Shaping a minibinder against an acyloxyacyl hydrolase

The binder covers a sheet of strands on an acyloxyacyl hydrolase from Albidovulum sp. This surface is rich in leucine, valine and aromatic side chains, with acidic residues along one side and arginines along another. The binder is an 81-residue protein with four helices. No experiment stands behind the structures or binding outcomes described here; all are computed predictions.

Target sequence: MPSRLAPLALLVCLASPAAARDIVLSLGYGEFSAEGDREVRMLGIEAHTDRRGNFLGARWGLGVAGAFDDAGAVWIGLGPAAEWDLGRGWFVEASVMPGYYNGGSGGIDLGSELEIRSLLGVGRQIGAHSALSLALSHKSNANIGDINPGMNSLSLRLHWRF

Starting binder sequence: MSELRSAFAAYLSSMDFSPRMRKHARSVLELLDRIDPGEDDEEFFEALRELLREIANSDSSERVVEAAERLFEVIERDRRR

Predicted starting complex, target first:
Amino acid sequence: MPSRLAPLALLVCLASPAAARDIVLSLGYGEFSAEGDREVRMLGIEAHTDRRGNFLGARWGLGVAGAFDDAGAVWIGLGPAAEWDLGRGWFVEASVMPGYYNGGSGGIDLGSELEIRSLLGVGRQIGAHSALSLALSHKSNANIGDINPGMNSLSLRLHWRF
Amino acid sequence: MSELRSAFAAYLSSMDFSPRMRKHARSVLELLDRIDPGEDDEEFFEALRELLREIANSDSSERVVEAAERLFEVIERDRRR
Repeated sequence: MPSRLAPLALLVCLASPAAARDIVLSLGYGEFSAEGDREVRMLGIEAHTDRRGNFLGARWGLGVAGAFDDAGAVWIGLGPAAEWDLGRGWFVEASVMPGYYNGGSGGIDLGSELEIRSLLGVGRQIGAHSALSLALSHKSNANIGDINPGMNSLSLRLHWRF
Repeated sequence: MSELRSAFAAYLSSMDFSPRMRKHARSVLELLDRIDPGEDDEEFFEALRELLREIANSDSSERVVEAAERLFEVIERDRRR
């Protein structure tokens, strides 16, 4: 008998101190490339694992992210997230996270519930456990749907590093 | 470093800096202005403001890319201290 507890157990494991090395809170603004006149304000939260991998000079691991906007849309994604340490607290961050998008009653149809977020940002450590970054991101269904209007966003990201 | 700067420039060049994106950059500047940086963070906050101003006033991705390159120059100068 499958248990309703299996998804909760996975979430608890991902949120455990041994799995999470940083939490990111974001506040941003998005626009829909095909719609022109629609813009949204967005709040997001992410959690990242320890970055044990190496790729192109970056340390990388996995992240899980959720974003909510004021049109009522929700996106939840999971995927690789990387940081390049540039010295003296500076860093570049990048991630590519496939995820689930639901526009709700007021959100824009992005052509698919599958939406892949690409993100690129630059930031700096601003305290013993905190960093601030500015990021650009794009959500796309990679032409899996009949339409792919896409969504661009600009955000400020507060990182808390355990 | 040169590969990372090139990748950064390529991503920025793929973005559409519409009139709406310029409005968003001004909104983010207003949020950033509400944060009072410590003395050690003033150069960082000013570099972010400068990049945001170029996004807000830019008519092309090339100018945003140039602003990002200036940000990387700030980073390189700071690293050499």

Every mutation is in the binder. Each round is made on, and compared with, the best design so far, called the current lead.

Q: In round 1, would R20→G hurt how the binder sticks to the target?

A: Yes, it's predicted to hurt. In helix 2, the binder's R20 rests against the target's E31, D37 and E39 and forms a salt bridge with D37. The glycine variant has no reliable modelled placement, so its contacts are unknown. Glycine removes a positive charge facing an acidic patch and tends to loosen helices, and either could explain the loss. The starting design remains the lead.

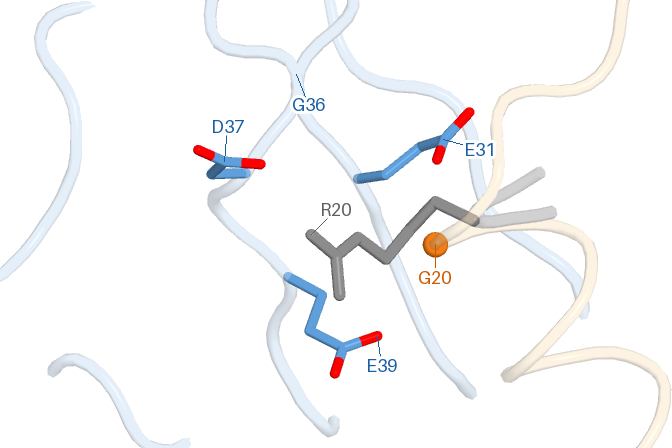
R20→G, laid onto the earlier design's pose near the target's E31, G36, D37 and E39, with the old side chain gray, the new one orange and target residues blue. Throughout, dashed lines are the polar contacts of just the one model drawn; only those that persist from model to model count as bonds in the text.

Q: Can you tell me whether A25→L, in round 2, improves or worsens binding?

A: It worsens predicted binding by a wide margin. The binder's A25, in helix 2, only grazes the target's L154. With leucine there, the complex cannot be modelled with confidence. The larger side chain may crowd the target or the binder's own helices, though no contacts are available to show it. Alanine stays.

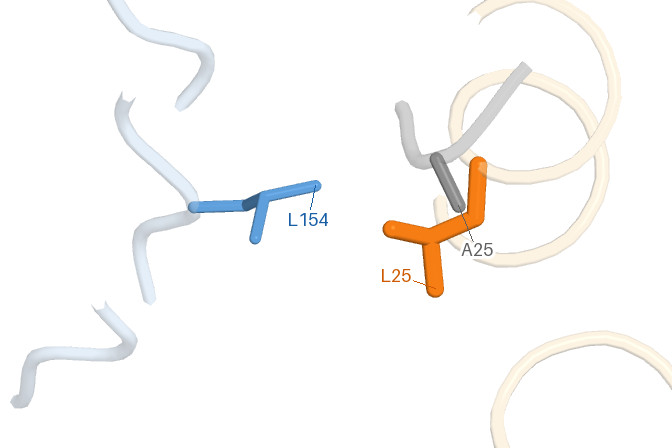
A25→L beside the target's L154.

Q: For round 3, I'd welcome your opinion: does L48→F push affinity up or down?

A: Down, by the prediction. The binder's L48, in helix 3, sits against the target's L134. Phenylalanine keeps that contact and also reaches the target's V122, G123 and S133. Elsewhere, however, the binder's D40 loses its backbone hydrogen bond to the target's R124, and the binder's F44 leaves the target's I126. The ring may gain its contacts by displacing the start of the helix. Leucine is retained.

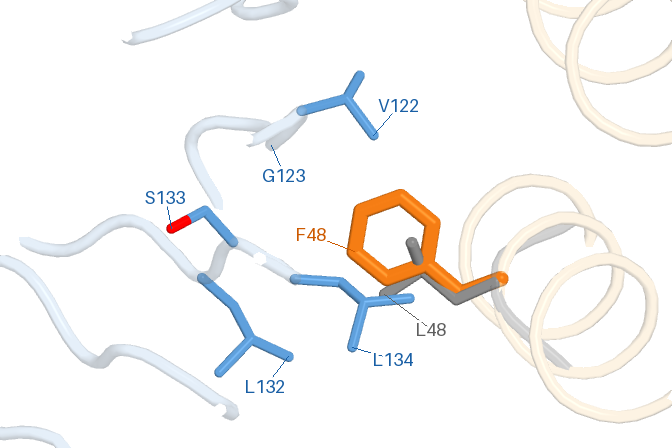
L48→F among the target's V122, G123, S133 and L134.

Q: Had the binder carried Y11→M, as in round 4, would it hold the target more firmly?

A: No, it is expected to hold far less firmly. The binder's Y11, in helix 1, lies on the target's L120 and L136 and hydrogen-bonds to both the side chain and backbone of the target's S118. The methionine variant yields no trustworthy arrangement. Methionine is greasy but has neither ring nor hydroxyl, which suggests that the site depends on tyrosine's shape, its hydrogen bonds or both. The lead is unchanged.

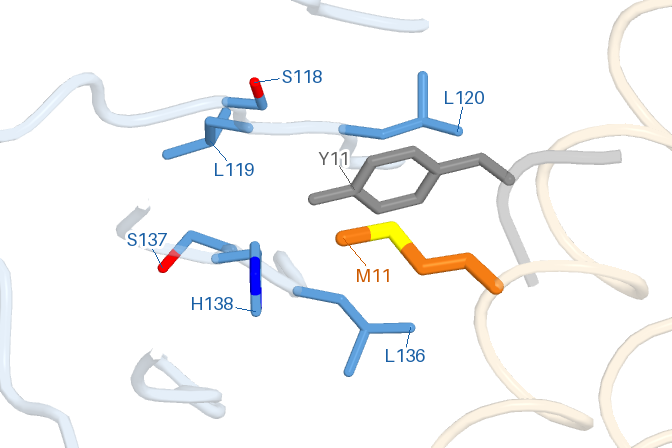
Y11→M near the target's S118, L120 and L136.

Q: Would round 5's S27→H hurt the binder's grip?

A: No, it should help a great deal, according to the prediction. The binder's S27, in helix 2, touches the target's Y29. Histidine keeps that contact and adds a hydrogen bond to the target's E39, while the binder's H24 and L52 now meet the target's L154. Some contacts go, including hydrogen bonds from the binder's S18 to the target's E31 and from the binder's H24 to the target's G30 backbone. A larger polar side chain plausibly suits a spot between an aromatic ring and an acid. This becomes the current lead.

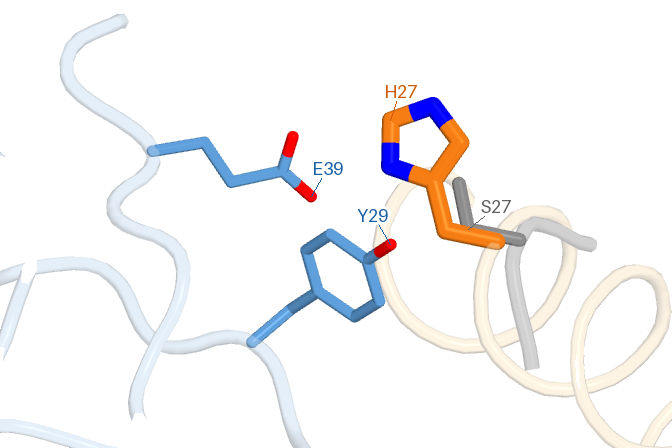
S27→H with the target's Y29 and E39.

Q: Round 6 combines L31→V, D41→P and D78→T. Does that improve or worsen binding?

A: It sharply worsens predicted binding. In the lead, the binder's L31, in helix 2, covers the target's L27 and Y29. The binder's D41, in helix 3, starts out paired with the target's R124. The binder's D78, in helix 4, forms salt bridges with the target's R88 and R124 and a hydrogen bond with its W90. The variant has no dependable docked structure. Removing acids that face arginines is a plausible cause, but the shorter valine or rigid proline could also matter. None is kept.

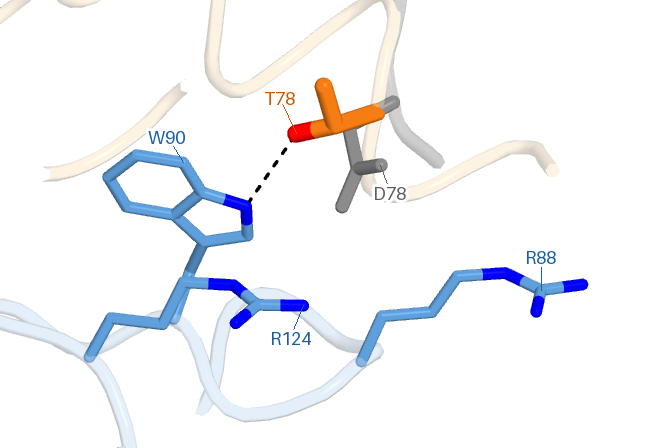
D78→T near the target's R88, W90 and R124.

Q: What is your view of L71→F in round 7: does affinity go up or down?

A: Up, as modelled. The binder's L71, in helix 4, lies against the target's W90 and V122, and phenylalanine has the same partners. The binder's L52 loses touch with the target's L154. These contacts don't explain the gain, although an aromatic ring may fill the space beside the tryptophan better. F71 joins H27 in the current lead.

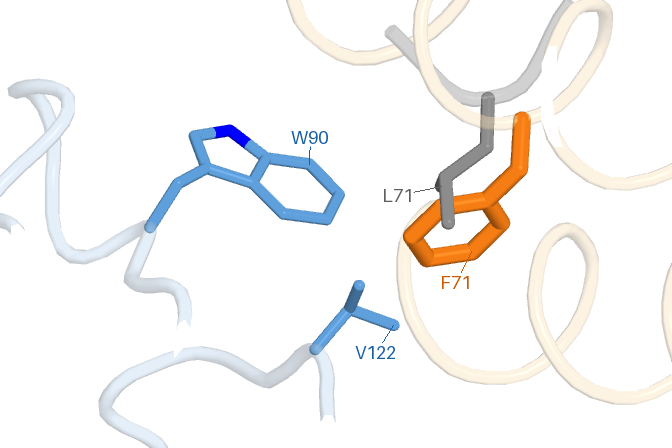
L71→F against the target's W90 and V122.

Q: With L4→Y, in round 8, would the binder hold on more firmly?

A: No, about as firmly as before, in the prediction. The binder's L4, in helix 1, contacts the target's W84 and V92. Tyrosine keeps V92 but trades W84 for the target's L86. The binder's R79 also settles against L86, while the binder's M1 and F72 lose their contacts with L86 and V92, respectively. This looks like an even exchange of packing, and L4 stays.

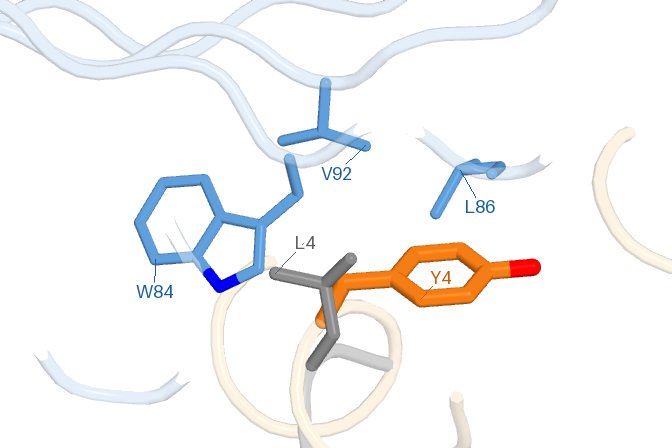
L4→Y among the target's W84, L86 and V92.

Q: Would D16→E, H24→L and H27→R together, in round 9, hurt binding?

A: No, likely no real effect on predicted binding. The binder's loop residue 16 hardly reaches the target as either acid. In helix 2, leucine at 24 keeps histidine's packing on the target's Y29, G30, E31, E39 and L154 but cannot hydrogen-bond to E39. Arginine at 27 stays on Y29 and replaces a hydrogen bond to E39 with a salt bridge, and the binder's K23 pairs with E39 too. Gains and losses may cancel. The lead stands.

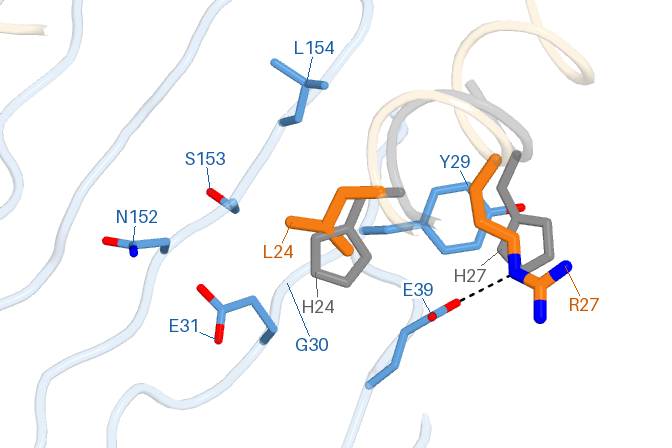
H24→L and H27→R near the target's Y29, E31, E39 and L154.

Q: Can you tell me whether round 10's D16→R improves or worsens binding?

A: Neither; it looks neutral in the model. The binder's D16 just brushes the target's E31 and N152, and arginine brushes only N152. Reversing the charge probably matters little because this loop position is at the fringe of the interface. D16 remains.

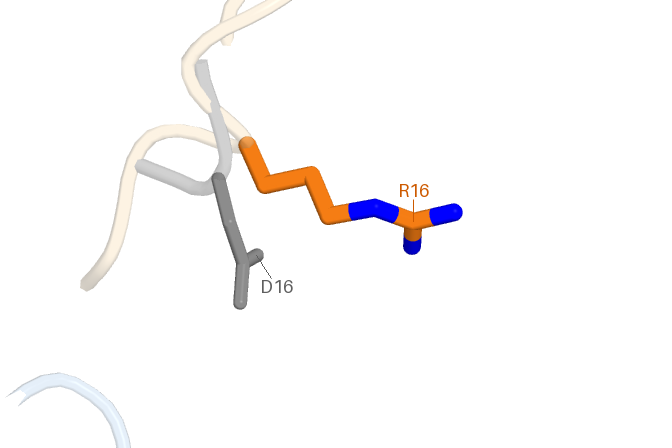
D16→R, with no target residue close enough to be drawn.

Q: In round 11, do you think H27→R, A47→G and R79→L push affinity up or down?

A: Neither direction, the prediction suggests. Arginine at binder position 27 still lies on the target's Y29, but this time makes no bond to its E39. Position 47, in helix 3, has no lasting target contact either way. In helix 4, the binder's R79 hydrogen-bonds to the backbone of the target's L86, whereas leucine nestles against the target's L86, G87 and R88. Nearby polar contacts reshuffle, including a gained salt bridge from the binder's K23 to the target's E39. With no evident net benefit, the set is dropped.

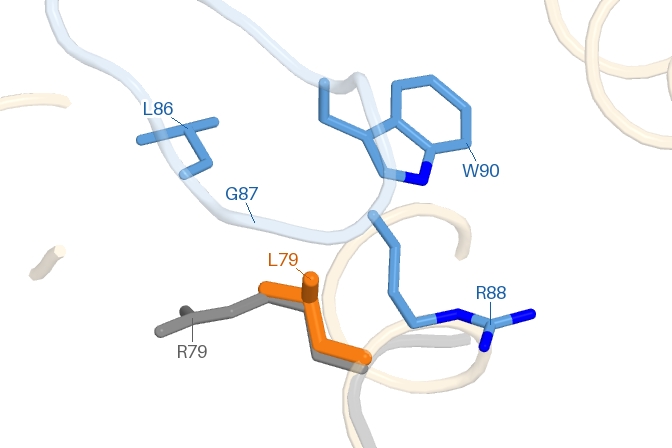
R79→L beside the target's L86, G87 and R88.

Q: Had the binder taken F8→M, L52→I and D78→S, as in round 12, would it grip more firmly?

A: No, its predicted grip is much weaker. In the lead, the binder's F8, in helix 1, covers the target's V92, L120 and V122, and the binder's L52, in helix 3, touches the target's L134. The binder's D78 engages the target's R88, W90 and R124. No convincing complex emerges for the variant. As in round 6, a large loss accompanies removal of the charge at 78, which makes it a suspect, though neither round isolates it. All three are discarded.

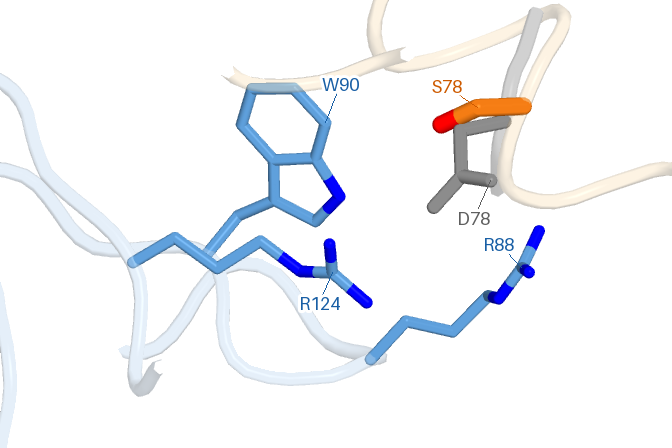
D78→S near the target's R88, W90 and R124.

Q: Would K23→M, in round 13, hurt how the binder sticks?

A: No, little change is predicted. The binder's K23, in helix 2, leans on the target's E39 without a salt bridge in this lead. Methionine makes the same contact with a similarly long side chain, so losing the charge apparently costs little. The lead keeps lysine.

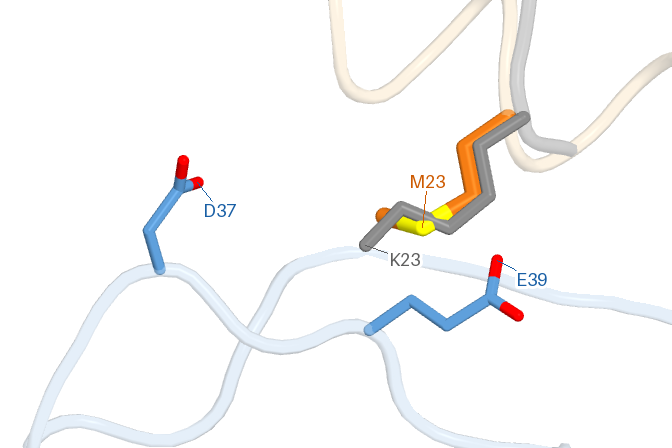
K23→M near the target's D37 and E39.

Q: Round 14 brings M15→F, K23→R and H24→I. Does binding improve or worsen?

A: It improves, as computed. In the loop after helix 1, phenylalanine at 15 keeps methionine's contacts with the target's L136 and N152 and extends to its S137 and H138. Arginine at 23 adds a salt bridge to the target's E39. Isoleucine at 24 gives up histidine's hydrogen bond to E39 and its contacts with the target's G30 and E31, but stays on Y29, E39 and L154 and reaches the target's S153. Broader packing and charge pairing may both help, and no single mutation can take the credit. All three enter the current lead.

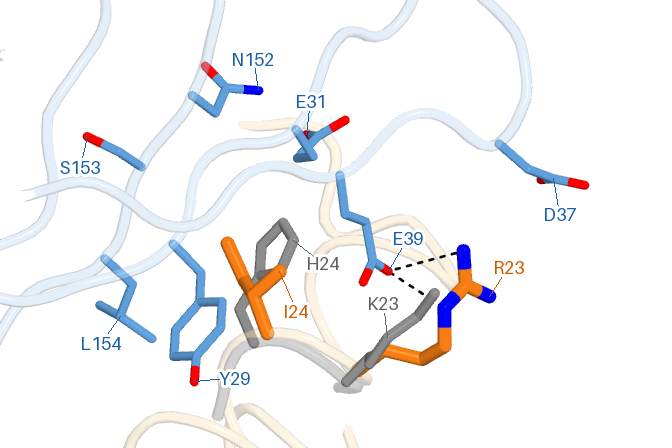
H24→I and K23→R near the target's Y29, E39, S153 and L154.

Q: I'd welcome your opinion on round 15: does F8→M alone move affinity up or down?

A: Neither, it seems from the prediction. Methionine at binder position 8 keeps the target's V92 and L120 but loses its V122. Small shifts follow elsewhere, with the binder's Y11 leaving the target's L136 and the binder's R20 gaining a salt bridge to the target's D37. A flexible hydrophobic side chain appears adequate here. That points toward L52→I, D78→S or the combination as the trouble in round 12, although the lead has since changed. F8 stays.

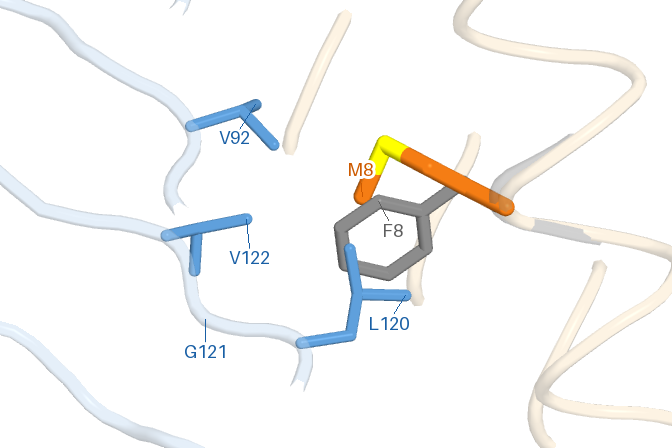
F8→M over the target's V92, L120 and V122.

The best design overall is the lead from round 14, carrying M15→F, K23→R, H24→I, S27→H and L71→F. It is predicted to bind far better than the starting design, with a confidently modelled interface.

Final binder sequence: MSELRSAFAAYLSSFDFSPRMRRIARHVLELLDRIDPGEDDEEFFEALRELLREIANSDSSERVVEAAERFFEVIERDRRR

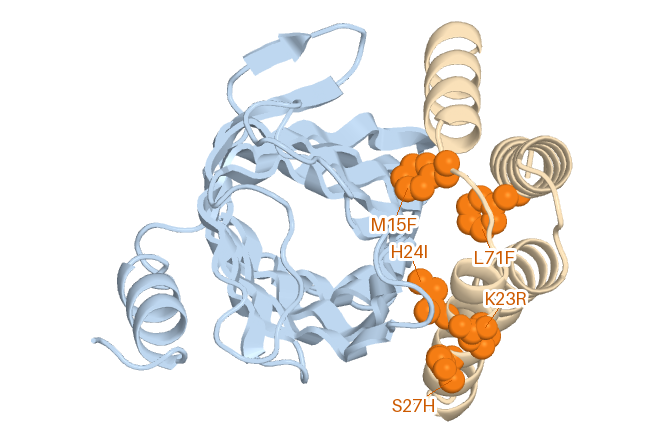
The final complex, with the target pale blue, the binder pale orange and the side chains that differ from the start as orange spheres.

Q: What does this target want from a binder?

A: The predictions favor hydrophobic cover over the strands, with matching charges at the edges. The binder's Y11 supplies both a ring and hydrogen bonds to the target's S118. Phenylalanine suits binder position 71, against the target's W90 and V122, while leucine suits 48, against the target's L134. The binder's L4, F8 and F44 add to this cover, and positions 4 and 8 tolerate another sizeable hydrophobic residue.

Over the target's Y29, binder position 27 does better with histidine than serine, even though its hydrogen bond to the target's E39 is absent from the final model. Arginine appears acceptable there in combination. The binder's F15, R23 and I24 are favored as a set. The predictions also support keeping the binder's R20 by the target's acidic patch and, less directly, the binder's D78 by the target's R88 and R124.

They argue against glycine at binder position 20, methionine at 11, leucine at 25 and phenylalanine at 48, where touching more of the target does not mean better predicted binding.